Minibinder design against a putative sterol carrier protein from Bacillales

The binder covers a mostly helical surface of a putative sterol carrier protein from Bacillales, where methionine, tyrosine, valine and leucine side chains lie among polar and charged ones. All structures and outcomes described here are computed predictions that no experiment has checked.

Target sequence: MSVEAALQEFTEKMEKNPEHIEDLTYTYEFRITDEKEGIYQLRIDQGKAEYSSSAQWEPKLVMEMKEEYFQKLANDDLNATMAYMSGKLKIKGDVSHALKFQSLIKKYQN

Starting binder, 88 residues: LNSILTEEEYEMLVDNVEQLVRMAADEGDEPALRQYEHQLGVARRMHAAYRAGDARRQRELLERFAAEATGPRALRLVKMLQDAAANN

A model of the two together, with the target as the first chain:
Amino acid sequence: MSVEAALQEFTEKMEKNPEHIEDLTYTYEFRITDEKEGIYQLRIDQGKAEYSSSAQWEPKLVMEMKEEYFQKLANDDLNATMAYMSGKLKIKGDVSHALKFQSLIKKYQN
Amino acid sequence: LNSILTEEEYEMLVDNVEQLVRMAADEGDEPALRQYEHQLGVARRMHAAYRAGDARRQRELLERFAAEATGPRALRLVKMLQDAAANN
């Protein structure tokens, strides 16, 4: 599954069941360090979710990782907090939001 | 003073650090193991302070941990918890 395909699936799940994103306005940026021009974004705006395969919005949180770790994160095989604490994930911005992001992923894995 | 993390977030933090302890032990990485075991103790004490309704104690534990923290592993946890504290 590509990074874009994973984000598409995630945003589709969010829009199908927007209850966990109704109070959230936030832009996440994913920088895939082993992909040429590997910048992706997820924007949540009060019950709506969309993604971009380029830098389109101002991010509040930038997460840098290899594609392997992004795929594990998206499949709930690696949580963002563990990845951050072990150095596999670098975060620019509010690191505490990684906990909230992980909680959000967990709610949408079913 | 508000709590630094929610119950769910404390549960996730403790579980995550427990897993890091297990991984470091399995790999024979003694420096990492020592650091993660210290982090686990801090996380558990902060979680206990949360359950006691003691937001001041949570912050006192974080301040003490931050003053003692050395190395990239400890500093990453400090940064995460300080950001959480600043948001609450």

Initially, binder helix 1 meets target Asn79, Thr81, Met82, Met85 and the stretch from Leu99 to Ser103. Helix 4 lies mainly over target Tyr84, Met85 and Asp94 to Ser96. Each step makes substitutions in the baseline, the best design so far.

Step 1. N16M replaces an asparagine that hydrogen-bonds to target Asn79 and touches Thr81 and Met82, while D83N neutralizes an aspartate near target Asp94. The pair is predicted to impair binding severely and is dropped. No reliable complex emerges, so neither substitution can be singled out.

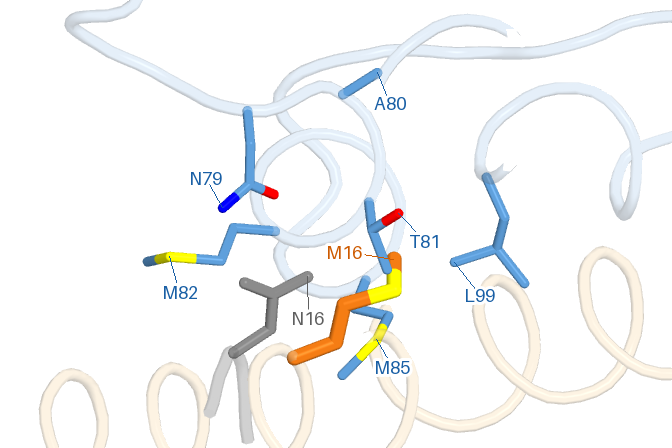
N16M overlaid on the earlier pose, with the old side chain gray, the new one orange and target residues, including Asn79, Thr81 and Met82, blue. Here and below, any dashes link polar atoms that lie close in one sampled model; only those that persist from model to model count as bonds in the text.

Step 2. V17A and L20W alter two helix 1 residues resting on target Met85, the second also on Met82. Predicted binding is far worse than the baseline's, with no dependable placement. Shrinking one side chain while enlarging its neighbor may spoil the fit around the methionines.

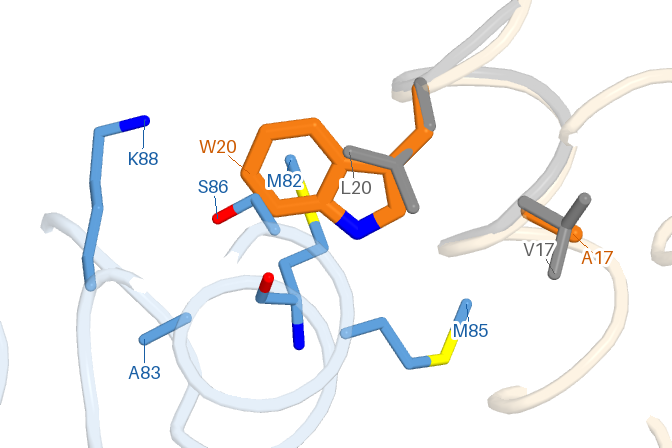
V17A and L20W overlaid on the earlier pose, near target Met82 and Met85.

Step 3. V17I enlarges the valine on target Met85, and D83N again replaces the aspartate beside target Asp94. Modelled binding improves greatly, and both enter the baseline. Binder Ile17 still meets target Met85, while binder Asn83 keeps a hydrogen bond to the target Val95 backbone and adds bonds to Ser96. Relief of charge repulsion and fuller hydrophobic packing could each contribute.

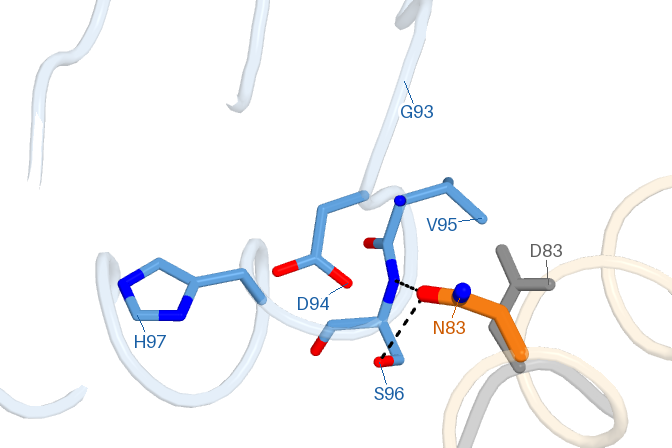
D83N beside target Asp94, Val95 and Ser96.

Step 4. R73Y replaces a helix 4 arginine that only grazes target Met85. In the model it hurts binding badly and is discarded. The binder finds no convincing position, which so faint a contact does not explain.

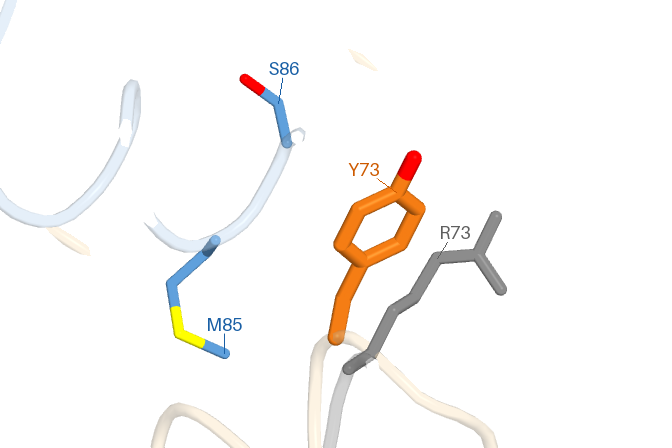
R73Y beside target Met85 and Ser86.

Step 5. L13Y changes a helix 1 leucine in light contact with target Met85. Swapped into the baseline, it sharply impairs predicted binding. The complex becomes uncertain, perhaps because the aromatic ring does not fit the space that leucine fills.

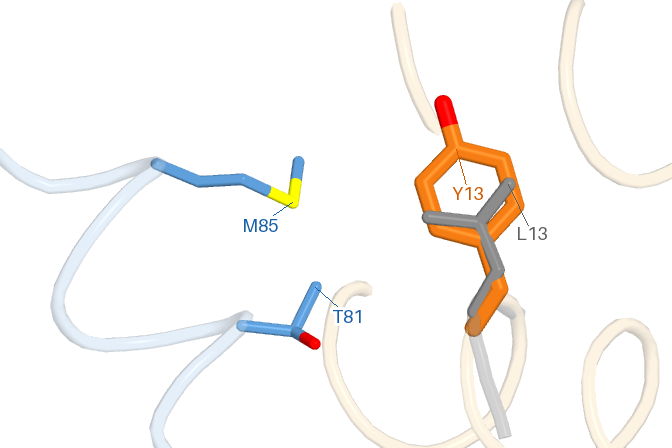
L13Y overlaid on the earlier pose, near target Thr81 and Met85.

Step 6. N16S shortens the residue bonded to target Asn79 and touching Met82, while M80L replaces a methionine contacting target Thr81, Tyr84, Val95, Ser96 and Leu99. The prediction places the pair above the baseline, and both are kept. Binder Ser16 retains the hydrogen bond and meets target Thr81, while binder Leu80 rests on target Tyr84. Compact, less flexible side chains may suit this patch, though their separate effects are unknown.

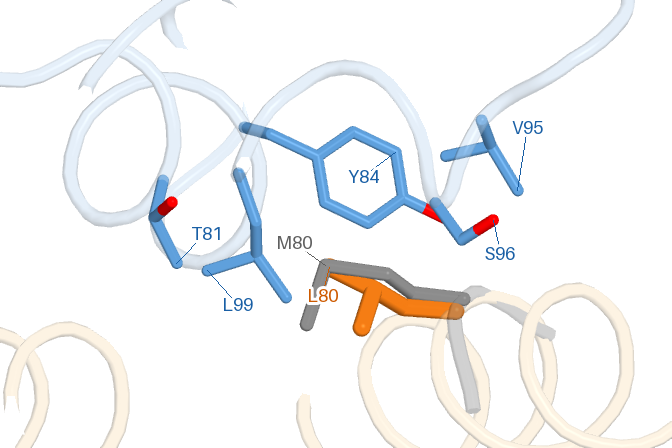
M80L among target Thr81, Tyr84, Val95 and Leu99.

Step 7. L61I changes a helix 3 leucine with no lasting target contact. It improves predicted binding and joins the baseline. Binder Ile61 also stays off the interface, while hydrogen bonding to target Ser96 shifts from binder Asn83 to Asn87. Internal repacking is possible, but the contacts leave the gain unexplained.

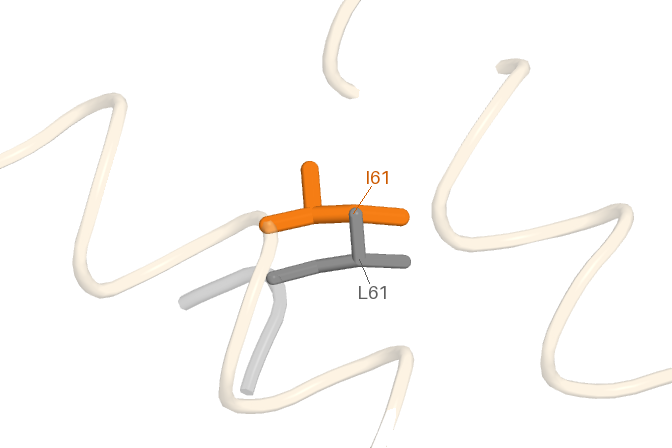
L61I, with no target residue near enough to draw.

Step 8. R76I replaces an arginine that hydrogen-bonds to the target backbone at Tyr84 and Met85, and L80E replaces the leucine against target Tyr84 and Val95. Expected binding is far worse than the baseline's, with no trustworthy complex. Lost hydrogen bonds and a charge in a hydrophobic patch are both plausible causes.

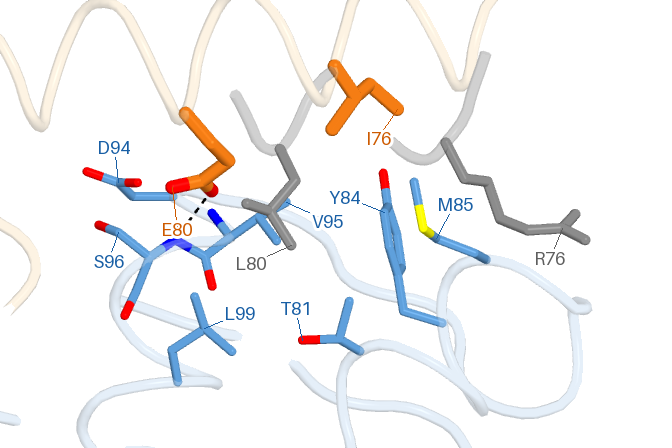
R76I and L80E near target Tyr84, Met85 and Val95.

Step 9. L13R changes the leucine now brushing target Thr81, Met85 and Leu99, and L80F enlarges the one on target Tyr84 and Val95. Computed binding deteriorates greatly, and the binder has no clear placement. A partly buried charge or a crowded ring could be responsible.

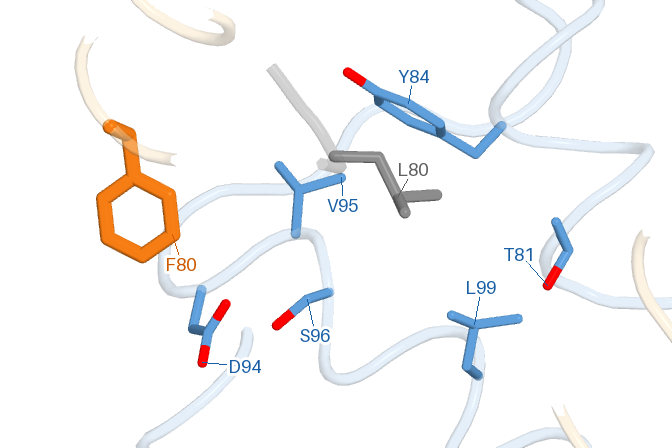
L80F overlaid on the earlier pose, near target Tyr84 and Val95.

Step 10. L13M alters the same lightly contacting leucine, while N87W replaces an asparagine hydrogen-bonded to target Asp94 and Ser96. Together they hurt modelled binding severely. Binder Met13 still skims target Thr81 and Leu99, but binder Trp87 holds no stable contact, so the missing polar bonds probably contribute.

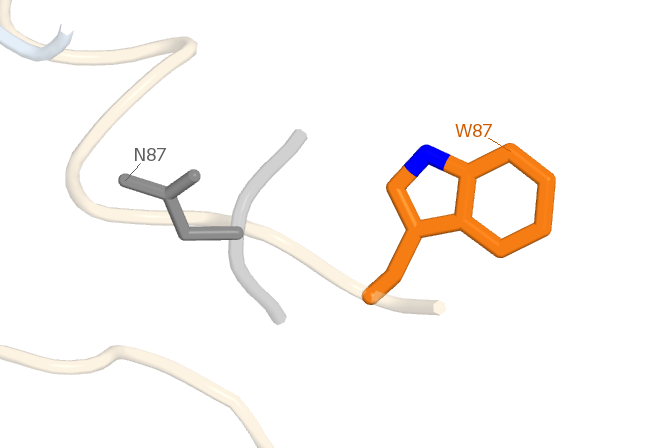
N87W, with the old binder overlaid on the new pose.

Step 11. E9R reverses the charge of a glutamate that pairs with target Lys100 and touches Leu99, and R76W replaces the arginine bonded to target Tyr84 and Met85. Introduced into the baseline, they greatly impair predicted binding. No reliable arrangement remains, possibly because of repulsion from the lysine or loss of the arginine's hydrogen bonds.

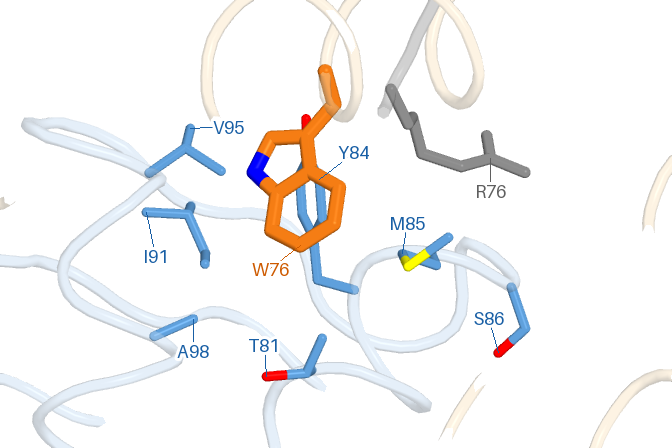
R76W overlaid on the earlier pose, near target Tyr84 and Met85.

Step 12. A52Q changes a helix 2 alanine off the interface, and K79E replaces a lysine lying against target Val95. The prediction puts this pair below the baseline. Binder Glu79 keeps that contact and gains a hydrogen bond to target Tyr84, while target Ser96 switches back to binder Asn83. Extra hydrogen bonds evidently guarantee no gain, and the cause of the decline is unclear.

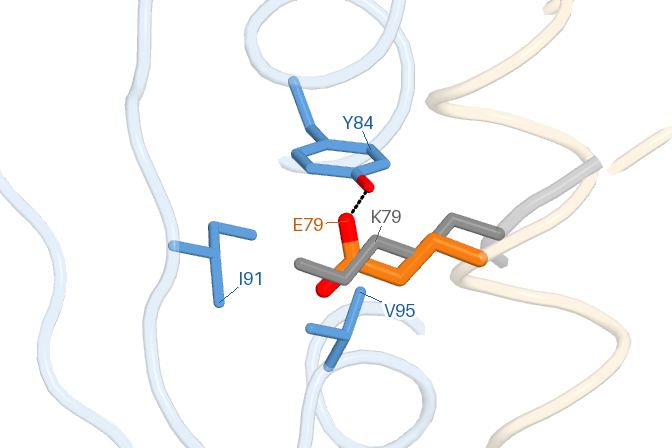
K79E beside target Tyr84, Ile91 and Val95.

Step 13. E9G removes the side chain paired with target Lys100, and M23I alters a methionine that grazes target Met82. The combination is predicted to impair binding heavily. Binder Ile23 keeps the faint contact, but the salt bridge disappears and binder Leu5 and Met12 leave target Leu99. Glycine may loosen this end of helix 1.

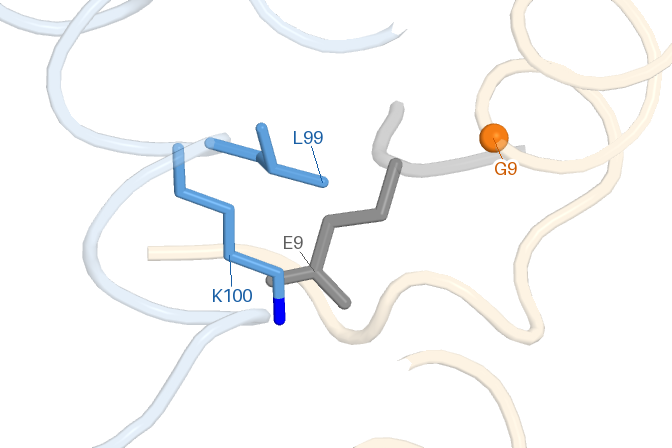
E9G near target Leu99 and Lys100.

Step 14. E9K alone replaces the glutamate facing target Leu99 and Lys100. Modelled binding is far worse than the baseline's. Binder Lys9 finds no steady partner, and binder Leu5, Glu8 and Met12 lose contacts with target Leu99 or Ser103, as in step 13. The glutamate probably anchors this whole region.

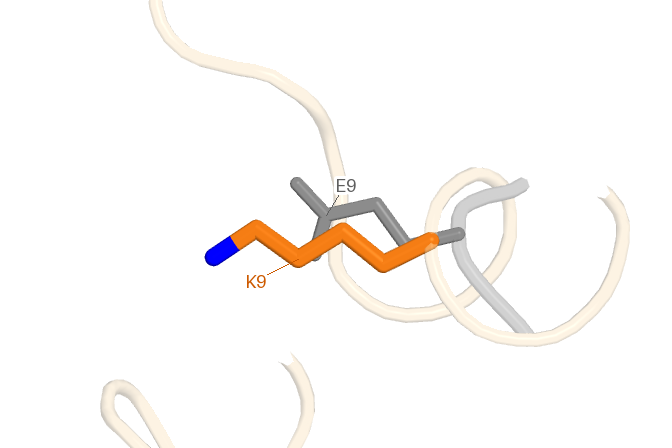
E9K, with the old binder overlaid on the new pose.

Step 15. E9S replaces that salt-bridging glutamate, and Q19I changes a glutamine resting on target Met82. Predicted binding deteriorates sharply, leaving no credible complex. This fits a need for the salt bridge, although Q19I may share the blame.

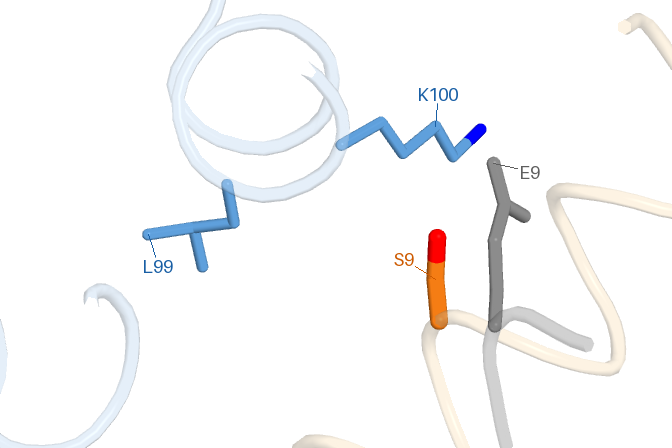
E9S near target Leu99 and Lys100.

Step 16. L20I reshapes the leucine on target Met82 and Met85, and N87Y replaces the asparagine bonded to target Asp94 and Ser96. In the model they hurt binding greatly. Binder Ile20 still reaches both methionines, whereas Tyr87 merely brushes target Asp94. As in step 10, lost hydrogen bonds are a likely factor, but they are not tested alone.

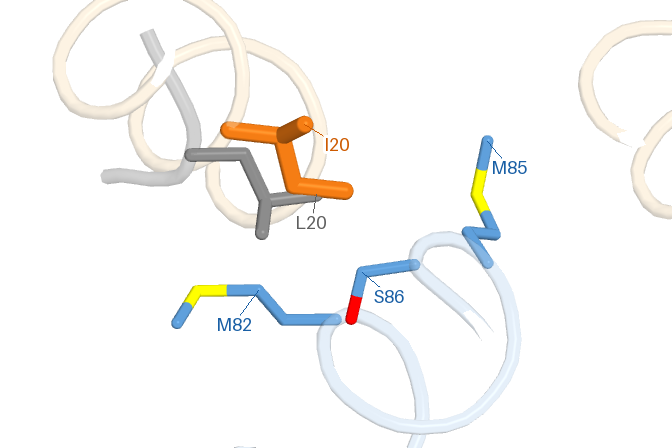
L20I beside target Met82, Met85 and Ser86.

Step 17. L20W enlarges the same leucine, and N83Y replaces the asparagine that touches target Asp94 and bonds to the Val95 backbone. Placed in the baseline, they strongly impair computed binding. Both rings contact the target, but that backbone bond is gone and binder Ile17 loses target Met85. The added bulk may displace better interactions.

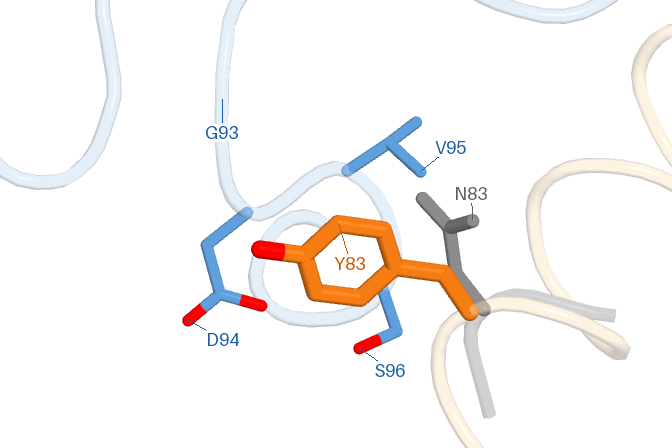
N83Y beside target Gly93, Asp94 and Val95.

Step 18. L13D puts an acid where leucine skims target Thr81, Met85 and Leu99, and S16F replaces the serine bonded to target Asn79. The prediction places them far below the baseline, with no settled position. Burying a charge and swapping a small hydrogen-bonding group for a ring could both be costly.

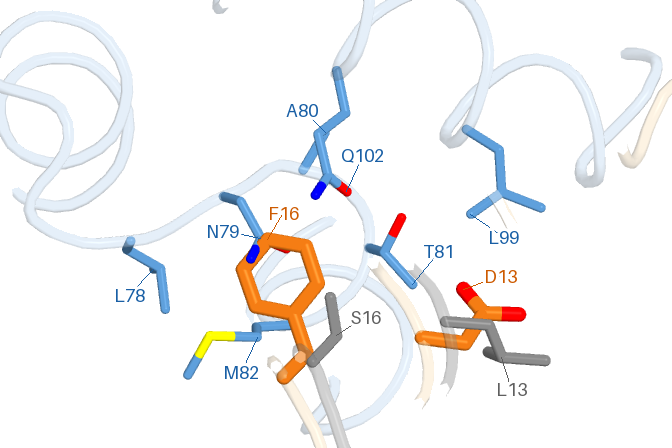
L13D and S16F overlaid on the earlier pose, near target Asn79, Thr81 and Leu99.

Step 19. L13A alone trims that lightly contacting leucine. It is predicted to impair binding severely, and no dependable complex forms. Since alanine and tyrosine each fail alone, leucine's particular shape probably matters, perhaps by supporting the binder's own helix packing.

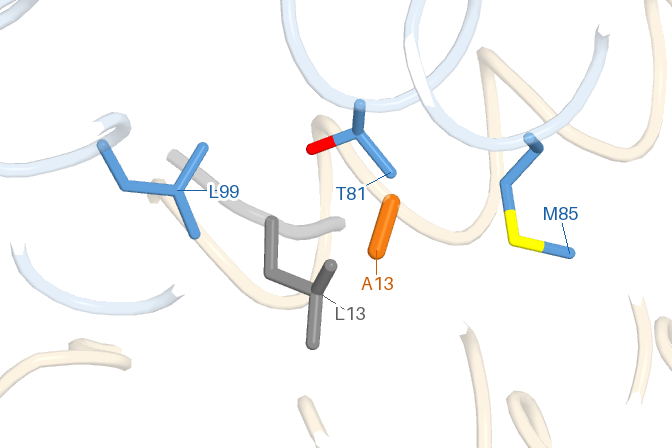
L13A overlaid on the earlier pose, near target Thr81, Met85 and Leu99.

The best design is the baseline from step 7, carrying N16S, V17I, L61I, M80L and D83N. It is predicted to bind far better than the start, and its interface is modelled with confidence.

Final binder: LNSILTEEEYEMLVDSIEQLVRMAADEGDEPALRQYEHQLGVARRMHAAYRAGDARRQREILERFAAEATGPRALRLVKLLQNAAANN

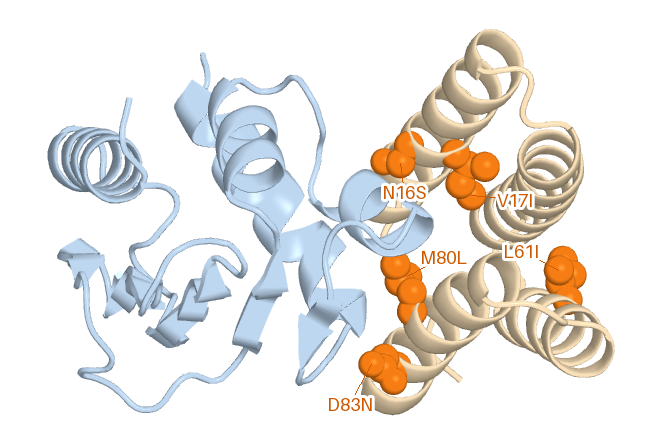
The final complex, with the target pale blue, the binder pale orange and side chains that differ from the start as orange spheres.

The predictions favor a binder with medium-sized aliphatic side chains on the target's hydrophobic surface: Ile17, Leu20 and Leu77 around target Met85, Leu80 on target Tyr84 and Val95, and Leu5 and Met12 on target Leu99. The favored polar partners are binder Glu9 for target Lys100, a small Ser16 for target Asn79, Arg76 for the target backbone at Tyr84 and Met85, and neutral amides at binder positions 83 and 87 for target Asp94 to Ser96.

Single substitutions give the clearest support for binder Glu9, Leu13, Ile61 and Arg73, although the last three have little or no target contact. The other preferences rest on paired substitutions or modelled contacts alone. The predictions argue against removing the salt bridge or resizing binder Leu13 and, less certainly, against a charge at binder position 80 or aromatic rings at positions 16, 20, 76, 80, 83 and 87.